Designing a nanobody against a bacterial hexapeptide transferase

The target is a bacterial transferase hexapeptide (six repeat-containing) protein.

Target sequence: MKKSVLTGPDNYFSLYDHCYTDTDKPIIIQGAYKLNNNGHDEMIIGEGSWIGTHCAIIGDVHIGKHCVVAANSVVTKDIPDYCVVAGAPAKIIKKYDFETKEWIRNK

Starting nanobody, numbered sequentially along the chain: DVQLVESGGGLVQPGGSLRLSCAASESISRFYLMAWYRQGPGEQRELVAVIFSSGTTFYADSVKGRFTISRDNAKNMVYLLMSNLRPEDTAVYYCNRNRRDPWGQGTQVTVSS

The two are predicted to dock like this:
């Protein structure tokens, strides 16, 4: 059973001159967060992803399905499905291995 | 288009400090966020610091604890206070609104070991 996007508190989602906070969460479409700025750019956070506390997602970034954005991260680039990212700028620190069914540390 | 003019760069020794300034052609009080970016020789432009209209700030890990972004709406200025500078901080520094505005000429910071 798939879940929608989960977020911790105090997150900032910025697409150019438009900002959303926890109280102004993006419109959820089919289990994903999607922001659209006048039809030109979009920010997508895929279904099943979890955004930690005090993160910033900045720009027309596409975060894949079932990702984890660790607390205090700043995401400025696209993230593939099934990744754990951390830091500022956020970097992939784990990926899901479908053969072993385990999260594998990304060297 | 909002025009942004960077200034305050220069040559400094490692461990030194500089304050960069960003002057905007329009009132910054209406901007949701302002940011500093930098581009070193042969490198891509990277985010350094962000300040939101709420006053909340975020910093790249490489500068956290050493750099401070601030804004002064009355003077229509955004600042970057850089302390404990290192050779790897050498770059051209730019201010912008999340890559929305035309990039200015930037201001060169050179940290010479």
């Amino acid at each position: 059973m798939k879940k929608s996007v989960l977020t911790g508190p105090d997150n900032y989602f910025s697409l150019y001159d438009h900002c959303y906070t926890d109280t102004d969460k993006p419109i959820i479409i089919q289990g994903a967060y999607k922001l659209n700025n006048n039809g030109h750019d979009e920010m997508i956070i895929g279904e099943g992803s979890w955004i930690g506390t005090h993160c910033a997602i900045i720009g027309d970034v596409h975060i894949g399905k079932h990702c984890v954005v660790a607390a205090n991260s700043v995401v400025t680039k696209d993230i593939p499905d099934y990744c754990v990212v951390a830091g500022a700028p956020a970097k992939i620190i784990k990926k899901y291995d479908f053969e072993t069914k385990e999260w594998i540390r990304n060297k | 288009d909002v025009q942004l003019v960077e200034s305050g760069g220069g040559l400094v020794q490692p461990g030194g400090s500089l304050r960069l300034s960003c002057a905007a052609s329009e009132s910054i009080s209406r901007f949701y966020l302002m940011a500093w970016y930098r581009q070193g020789p042969g490198e891509q432009r990277e985010l350094v610091a962000v300040i939101f209209s709420s006053g909340t700030t975020f910093y790249a890990d490489s500068v956290k604890g050493r750099f401070t972004i601030s804004r002064d709406n009355a003077k229509n200025m955004v600042y970057l206070l850089m302390s404990n500078l290192r050779p790897e901080d050498t770059a051209v520094y730019y201010c912008n609104r999340n890559r929305r505005d035309p990039w200015g000429q930037g201001t060169q910071v050179t940290v010479s070991s």

All structures and binding outcomes here are computed, not measured.

1. Q: The binder's T56, in CDR2, hydrogen-bonds to target Y12 and rests against it. Is T56L predicted to make the binder less sticky? A: Yes, less sticky than the starting sequence, which remains the working design. The variant has no reliable pose. Leucine lacks threonine's hydroxyl, so the lost hydrogen bond is a likely cause.

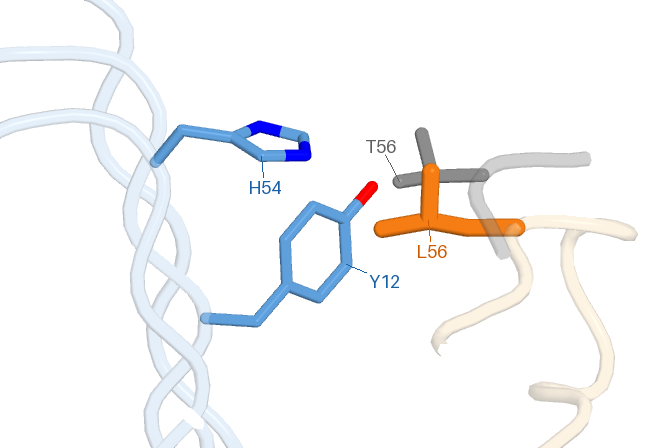
T56L near target Y12 and H54, with the old side chain gray, the new one orange and target residues blue. Here and below, any dashes link polar atoms that lie close in one sampled model; the text follows the consensus of the predictions, so the two can differ.

2. Q: In CDR3, R99 forms a salt bridge with target D60. Is a colleague right to expect poorer binding from R99L? A: Yes, predicted binding is poorer, and the replacement is dropped. Its position on the target is uncertain, but an uncharged leucine cannot pair with aspartate, which may explain the loss.

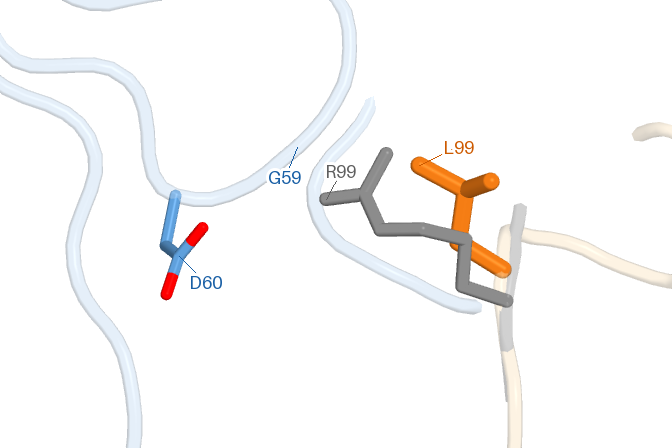
R99L laid onto the working design's pose, beside target G59 and D60.

3. Q: Two CDR2 residues change in F52Y+Y59F: F52 lies against target Y12, and Y59 grazes target A88. Does the variant at least match the working design? A: No, it is predicted to fall far short, with no dependable pose. One ring gains a hydroxyl and the other loses one. A polar group may suit the packing at 52 poorly, but the two effects cannot be separated.

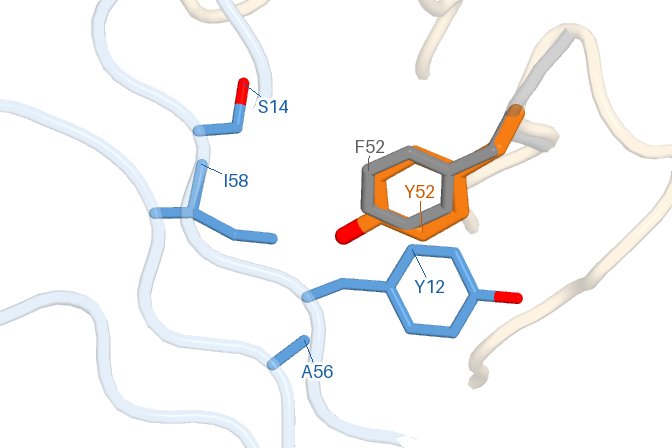
F52Y laid onto the working design's pose, with target Y12, S14, A56 and I58.

4. Q: N98 in CDR3 lightly touches target S14, L15, Y16, I58 and G59. Is N98F better, worse or the same for binding? A: Worse, by prediction, and it is not kept. No clear binding arrangement emerges. With so many neighbours close by, there may be too little room for a phenyl ring.

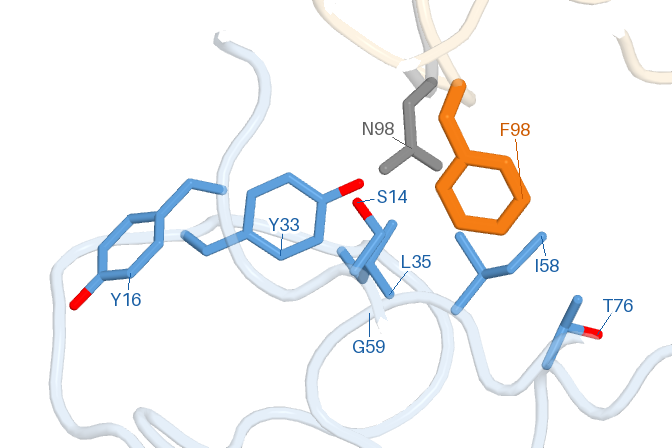
N98F among target residues including S14, Y16, I58 and G59.

5. Q: F58 in CDR2 sits on a patch formed by target Y12, H54, C55, A56 and V74. Does F58L render the binder less effective? A: Yes, predicted binding is far weaker, and the pose becomes uncertain. Leucine is still hydrophobic, so greasiness alone seems insufficient. The patch probably needs the broad, flat face of a ring.

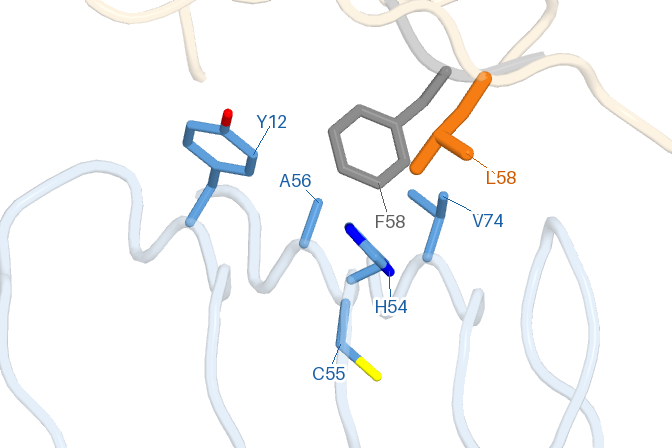
F58L with target Y12, H54, C55, A56 and V74.

6. Q: The binder's F52 contacts target Y12, while R97 in CDR3 only brushes target D17. How does F52L+R97N alter the interaction? A: The modelled interaction is greatly diminished, and the variant cannot be placed with confidence. A branched chain may fit Y12 less well, and asparagine removes a positive charge near an aspartate. Either could be responsible.

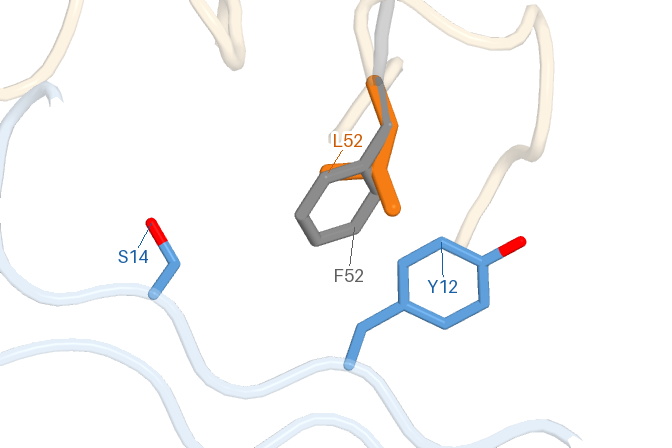
F52L laid onto the working design's pose, near target Y12 and S14.

7. Q: In CDR2, V50 just reaches target I58, and T56 has its hydrogen bond to target Y12. Does the binder become less sticky with V50I+T56L? A: Yes, much less sticky in the prediction, with no trustworthy pose. T56L alone costs less, so the extra bulk of isoleucine may add to the damage, although V50I is not tested by itself.

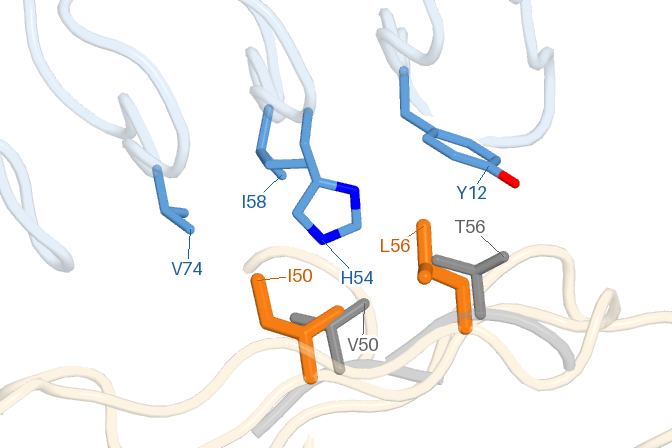
V50I+T56L with target Y12, H54, I58 and V74.

8. Q: R100 in CDR3 makes only slight contact with target Y16. Is it true that R100T binds more poorly than the working design? A: Yes, it is predicted to bind far more poorly, and its placement is unresolved. So faint a contact does not explain so large a loss. Arginine's reach or charge may matter more than the starting pose shows.

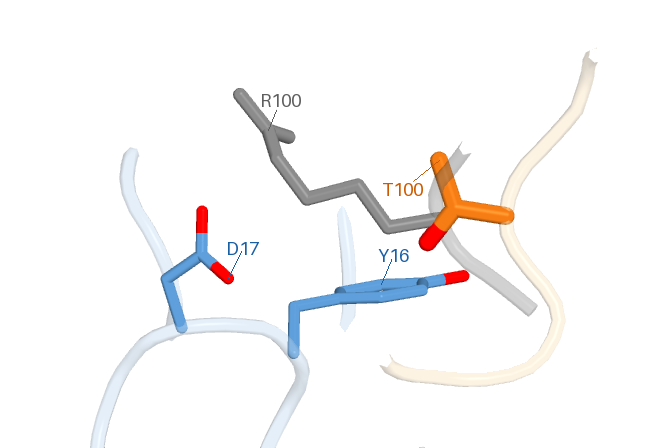
R100T laid onto the working design's pose, beside target Y16 and D17.

9. Q: F52M+T57I changes the binder residue resting on target Y12 and a CDR2 residue that skims target H54. Does it clear the bar set by the working design? A: It about matches it in predicted binding, so the working design stays. M52 still lies against Y12, while I57 has no lasting contact. Elsewhere, binder Y32 now meets target D17, framework Q44 hydrogen-bonds to target K77, and framework L47 rests on target V74. Flexible, nonpolar methionine can apparently stand in for the ring, at least in this pairing.

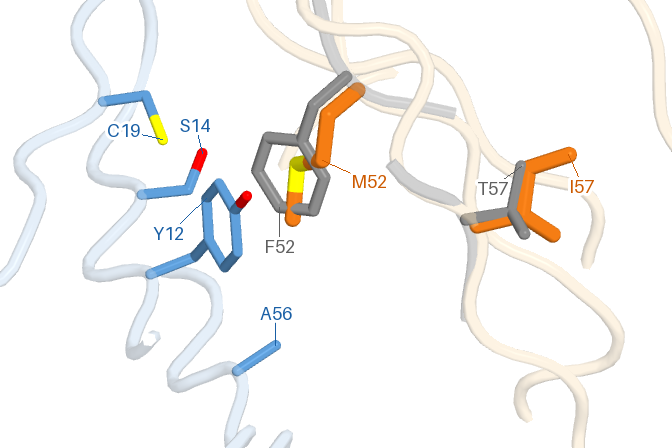
F52M+T57I with target Y12, S14, C19 and A56.

10. Q: Consider again the binder's F58, spread over target Y12, H54, C55, A56 and V74. Is F58N better, worse or the same? A: Far worse in the prediction, with no settled pose. Asparagine is small and polar, and would probably leave this largely nonpolar patch poorly covered. As with leucine, the missing ring is the likely problem.

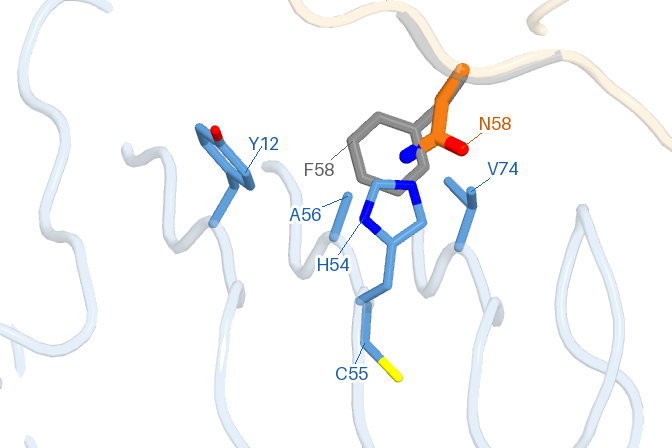
F58N laid onto the working design's pose, with target Y12, H54, C55, A56 and V74.

11. Q: The CDR3 arginines R97 and R100 lightly touch target D17 and Y16, respectively. Does R97Q+R100H make the binder less effective? A: Yes, it is expected to be far less effective, and no reliable pose is found. Glutamine is neutral and histidine mostly so. Losing two positive charges near an acidic residue is a plausible cause, though the share of each is unknown.

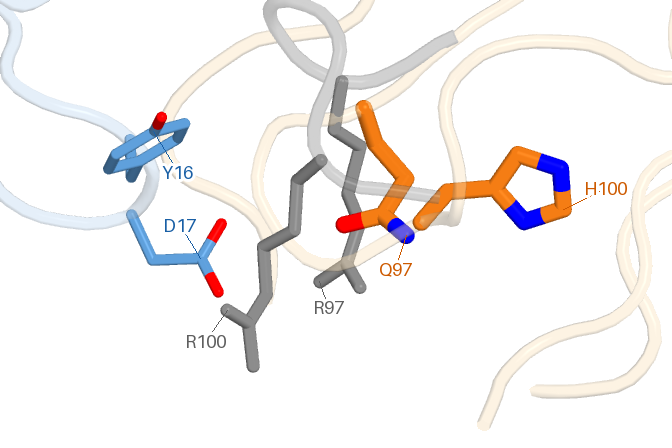
R97Q+R100H laid onto the working design's pose, near target Y16 and D17.

12. Q: L33 in CDR1 is in marginal contact with target S14. What does L33Y do to the interaction? A: It sharply diminishes the predicted interaction and leaves the pose in doubt. The old contact says little about why. Leucine may fill a confined space or support the neighbouring loops in a way that tyrosine cannot.

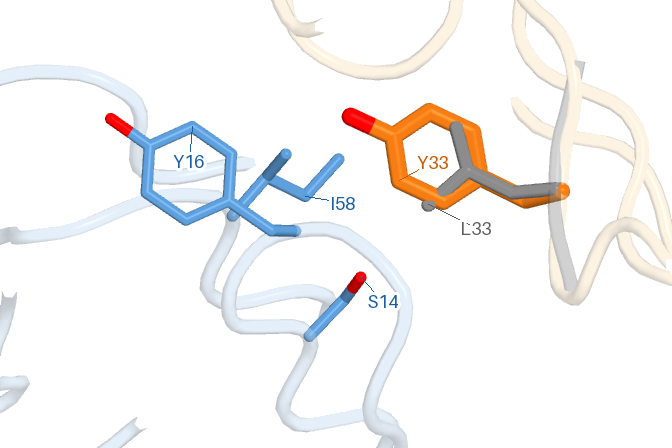
L33Y laid onto the working design's pose, with target S14, Y16 and I58.

13. Q: S54 in CDR2 grazes target Y12, as R97 does target D17. Is the binder less sticky with S54D+R97F? A: Yes, it is predicted to be less sticky, and its docking is uncertain. Both replacements make the binder more negative, which may be unwelcome near the target's aspartates, but neither is isolated. The starting sequence is still the working design.

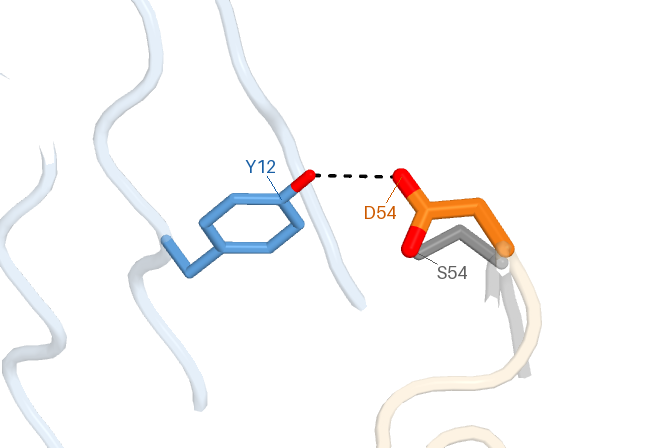
S54D beside target Y12.

14. Q: The binder's Y59 makes a glancing contact with target A88. Would a colleague be right that Y59N binds more poorly? A: No, it is predicted to bind more strongly, and it becomes the working design. N59 still only grazes A88, but binder V50 now packs against target I58. The benefit therefore looks indirect: a smaller residue may let CDR2 settle more closely onto the target.

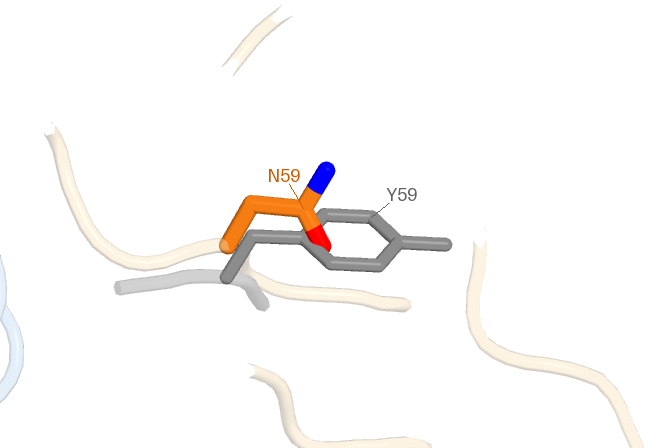
Y59N, with no target residue close enough to be drawn.

15. Q: In the working design, which now carries Y59N, L33 lightly touches target S14, D17 and I58. Is L33N at least as good? A: No, predicted binding falls far short, with no convincing pose, so leucine stays. Asparagine is similar in size but polar, whereas tyrosine is larger. Together the two results suggest that this position needs a nonpolar side chain of moderate size.

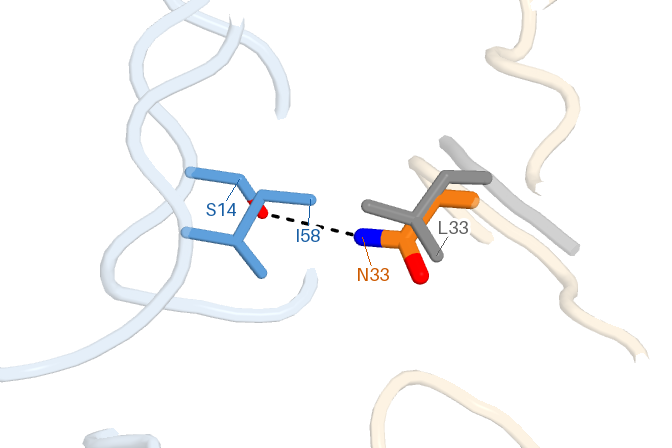
L33N near target S14 and I58.

16. Q: Y32 in CDR1 now lies against target S14, Y20 and D22, hydrogen-bonds to D22 and has a backbone hydrogen bond with D17. Binder N98 hydrogen-bonds to the backbone of target L15 and G59. Is Y32R+N98S better, worse or the same? A: Better, by prediction, and both replacements join Y59N in the working design. R32 keeps the backbone bond, rests on D17 and Y20, and forms a salt bridge with D22. S98 gives up asparagine's hydrogen bonds and only brushes target I58 and G59. Arginine suits this acidic stretch, and serine may ease crowding, but neither can be credited alone.

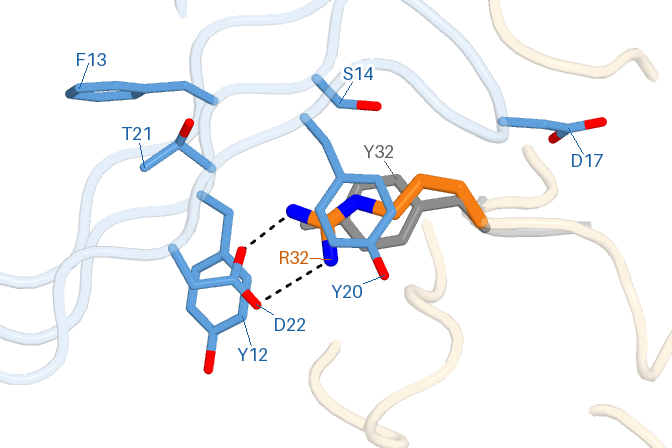
Y32R with target residues including S14, D17, Y20 and D22.

17. Q: The binder's R32 has a backbone hydrogen bond to target D17, packing with D17 and Y20, and a salt bridge to D22. Does R32P render the binder less effective? A: Yes, far less effective in the prediction, so arginine is retained. P32 lies against target D17, H18 and C19, but both polar links are gone. Proline has neither a charge nor a backbone NH, and it restricts loop shape. Tyrosine and arginine each bond to D17 and D22, so losing those links probably matters.

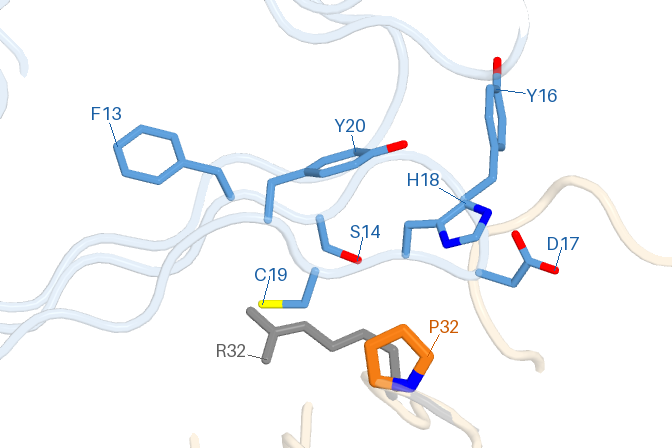
R32P with target residues including D17, H18, C19 and Y20.

18. Q: F31 in CDR1 just touches target D17, and F58 covers target Y12, H54, C55, A56 and V74. How does F31Y+F58V alter the interaction? A: The computed interaction is greatly diminished, no firm pose remains, and the working design is unchanged. Given the leucine and asparagine results, losing the ring at 58 is the likelier cause. The effect of F31Y alone is unknown.

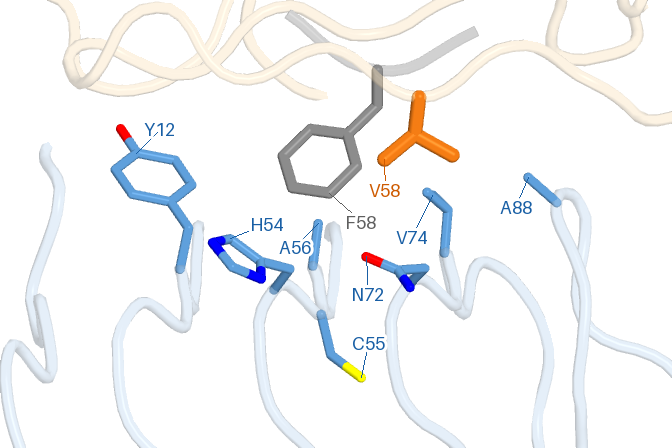
F58V with target residues including Y12, H54, C55, A56 and V74.

The best design overall is design 16, carrying Y32R+Y59N+N98S. It is predicted to bind far better than the start, and its modelled interface is moderately confident.

Final sequence: DVQLVESGGGLVQPGGSLRLSCAASESISRFRLMAWYRQGPGEQRELVAVIFSSGTTFNADSVKGRFTISRDNAKNMVYLLMSNLRPEDTAVYYCNRSRRDPWGQGTQVTVSS

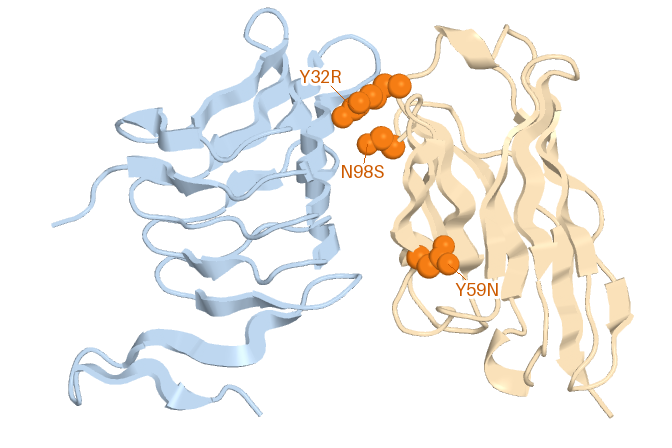
The final complex, with the target pale blue, the binder pale orange and side chains that differ from the start as orange spheres.

What does this target want from a binder? The predictions favor nonpolar CDR2 side chains over the surface around target Y12, A56, I58 and V74. Binder F58 appears to need its ring. F52 contacts target Y12, A56 and I58, and methionine is tolerated there in one pairing. V50 rests on target I58, and T56 supplies a hydrogen bond to Y12. Nearby, asparagine is preferred to tyrosine at binder position 59, while framework D61, never varied, hydrogen-bonds to the backbone of target A88.

The predictions also favor arginines facing the target's aspartates. In the final model, binder R32 pairs with D22, R97 with D17, and R100 with D41 while lying against target Y16. R97 is only ever replaced alongside another residue, so its own contribution is less certain. R99 also seems worth keeping, although its early salt bridge is not among the main final contacts.

The changes to avoid, on these predictions, are removing the ring at binder position 58, the hydroxyl at 56 or the CDR3 positive charges, and placing proline at 32. Position 98 seems to prefer a small polar residue to a bulky ring. Light contact is no guarantee that a residue is free to change: L33 only grazes the target, yet both a larger and a more polar replacement sharply weaken predicted binding.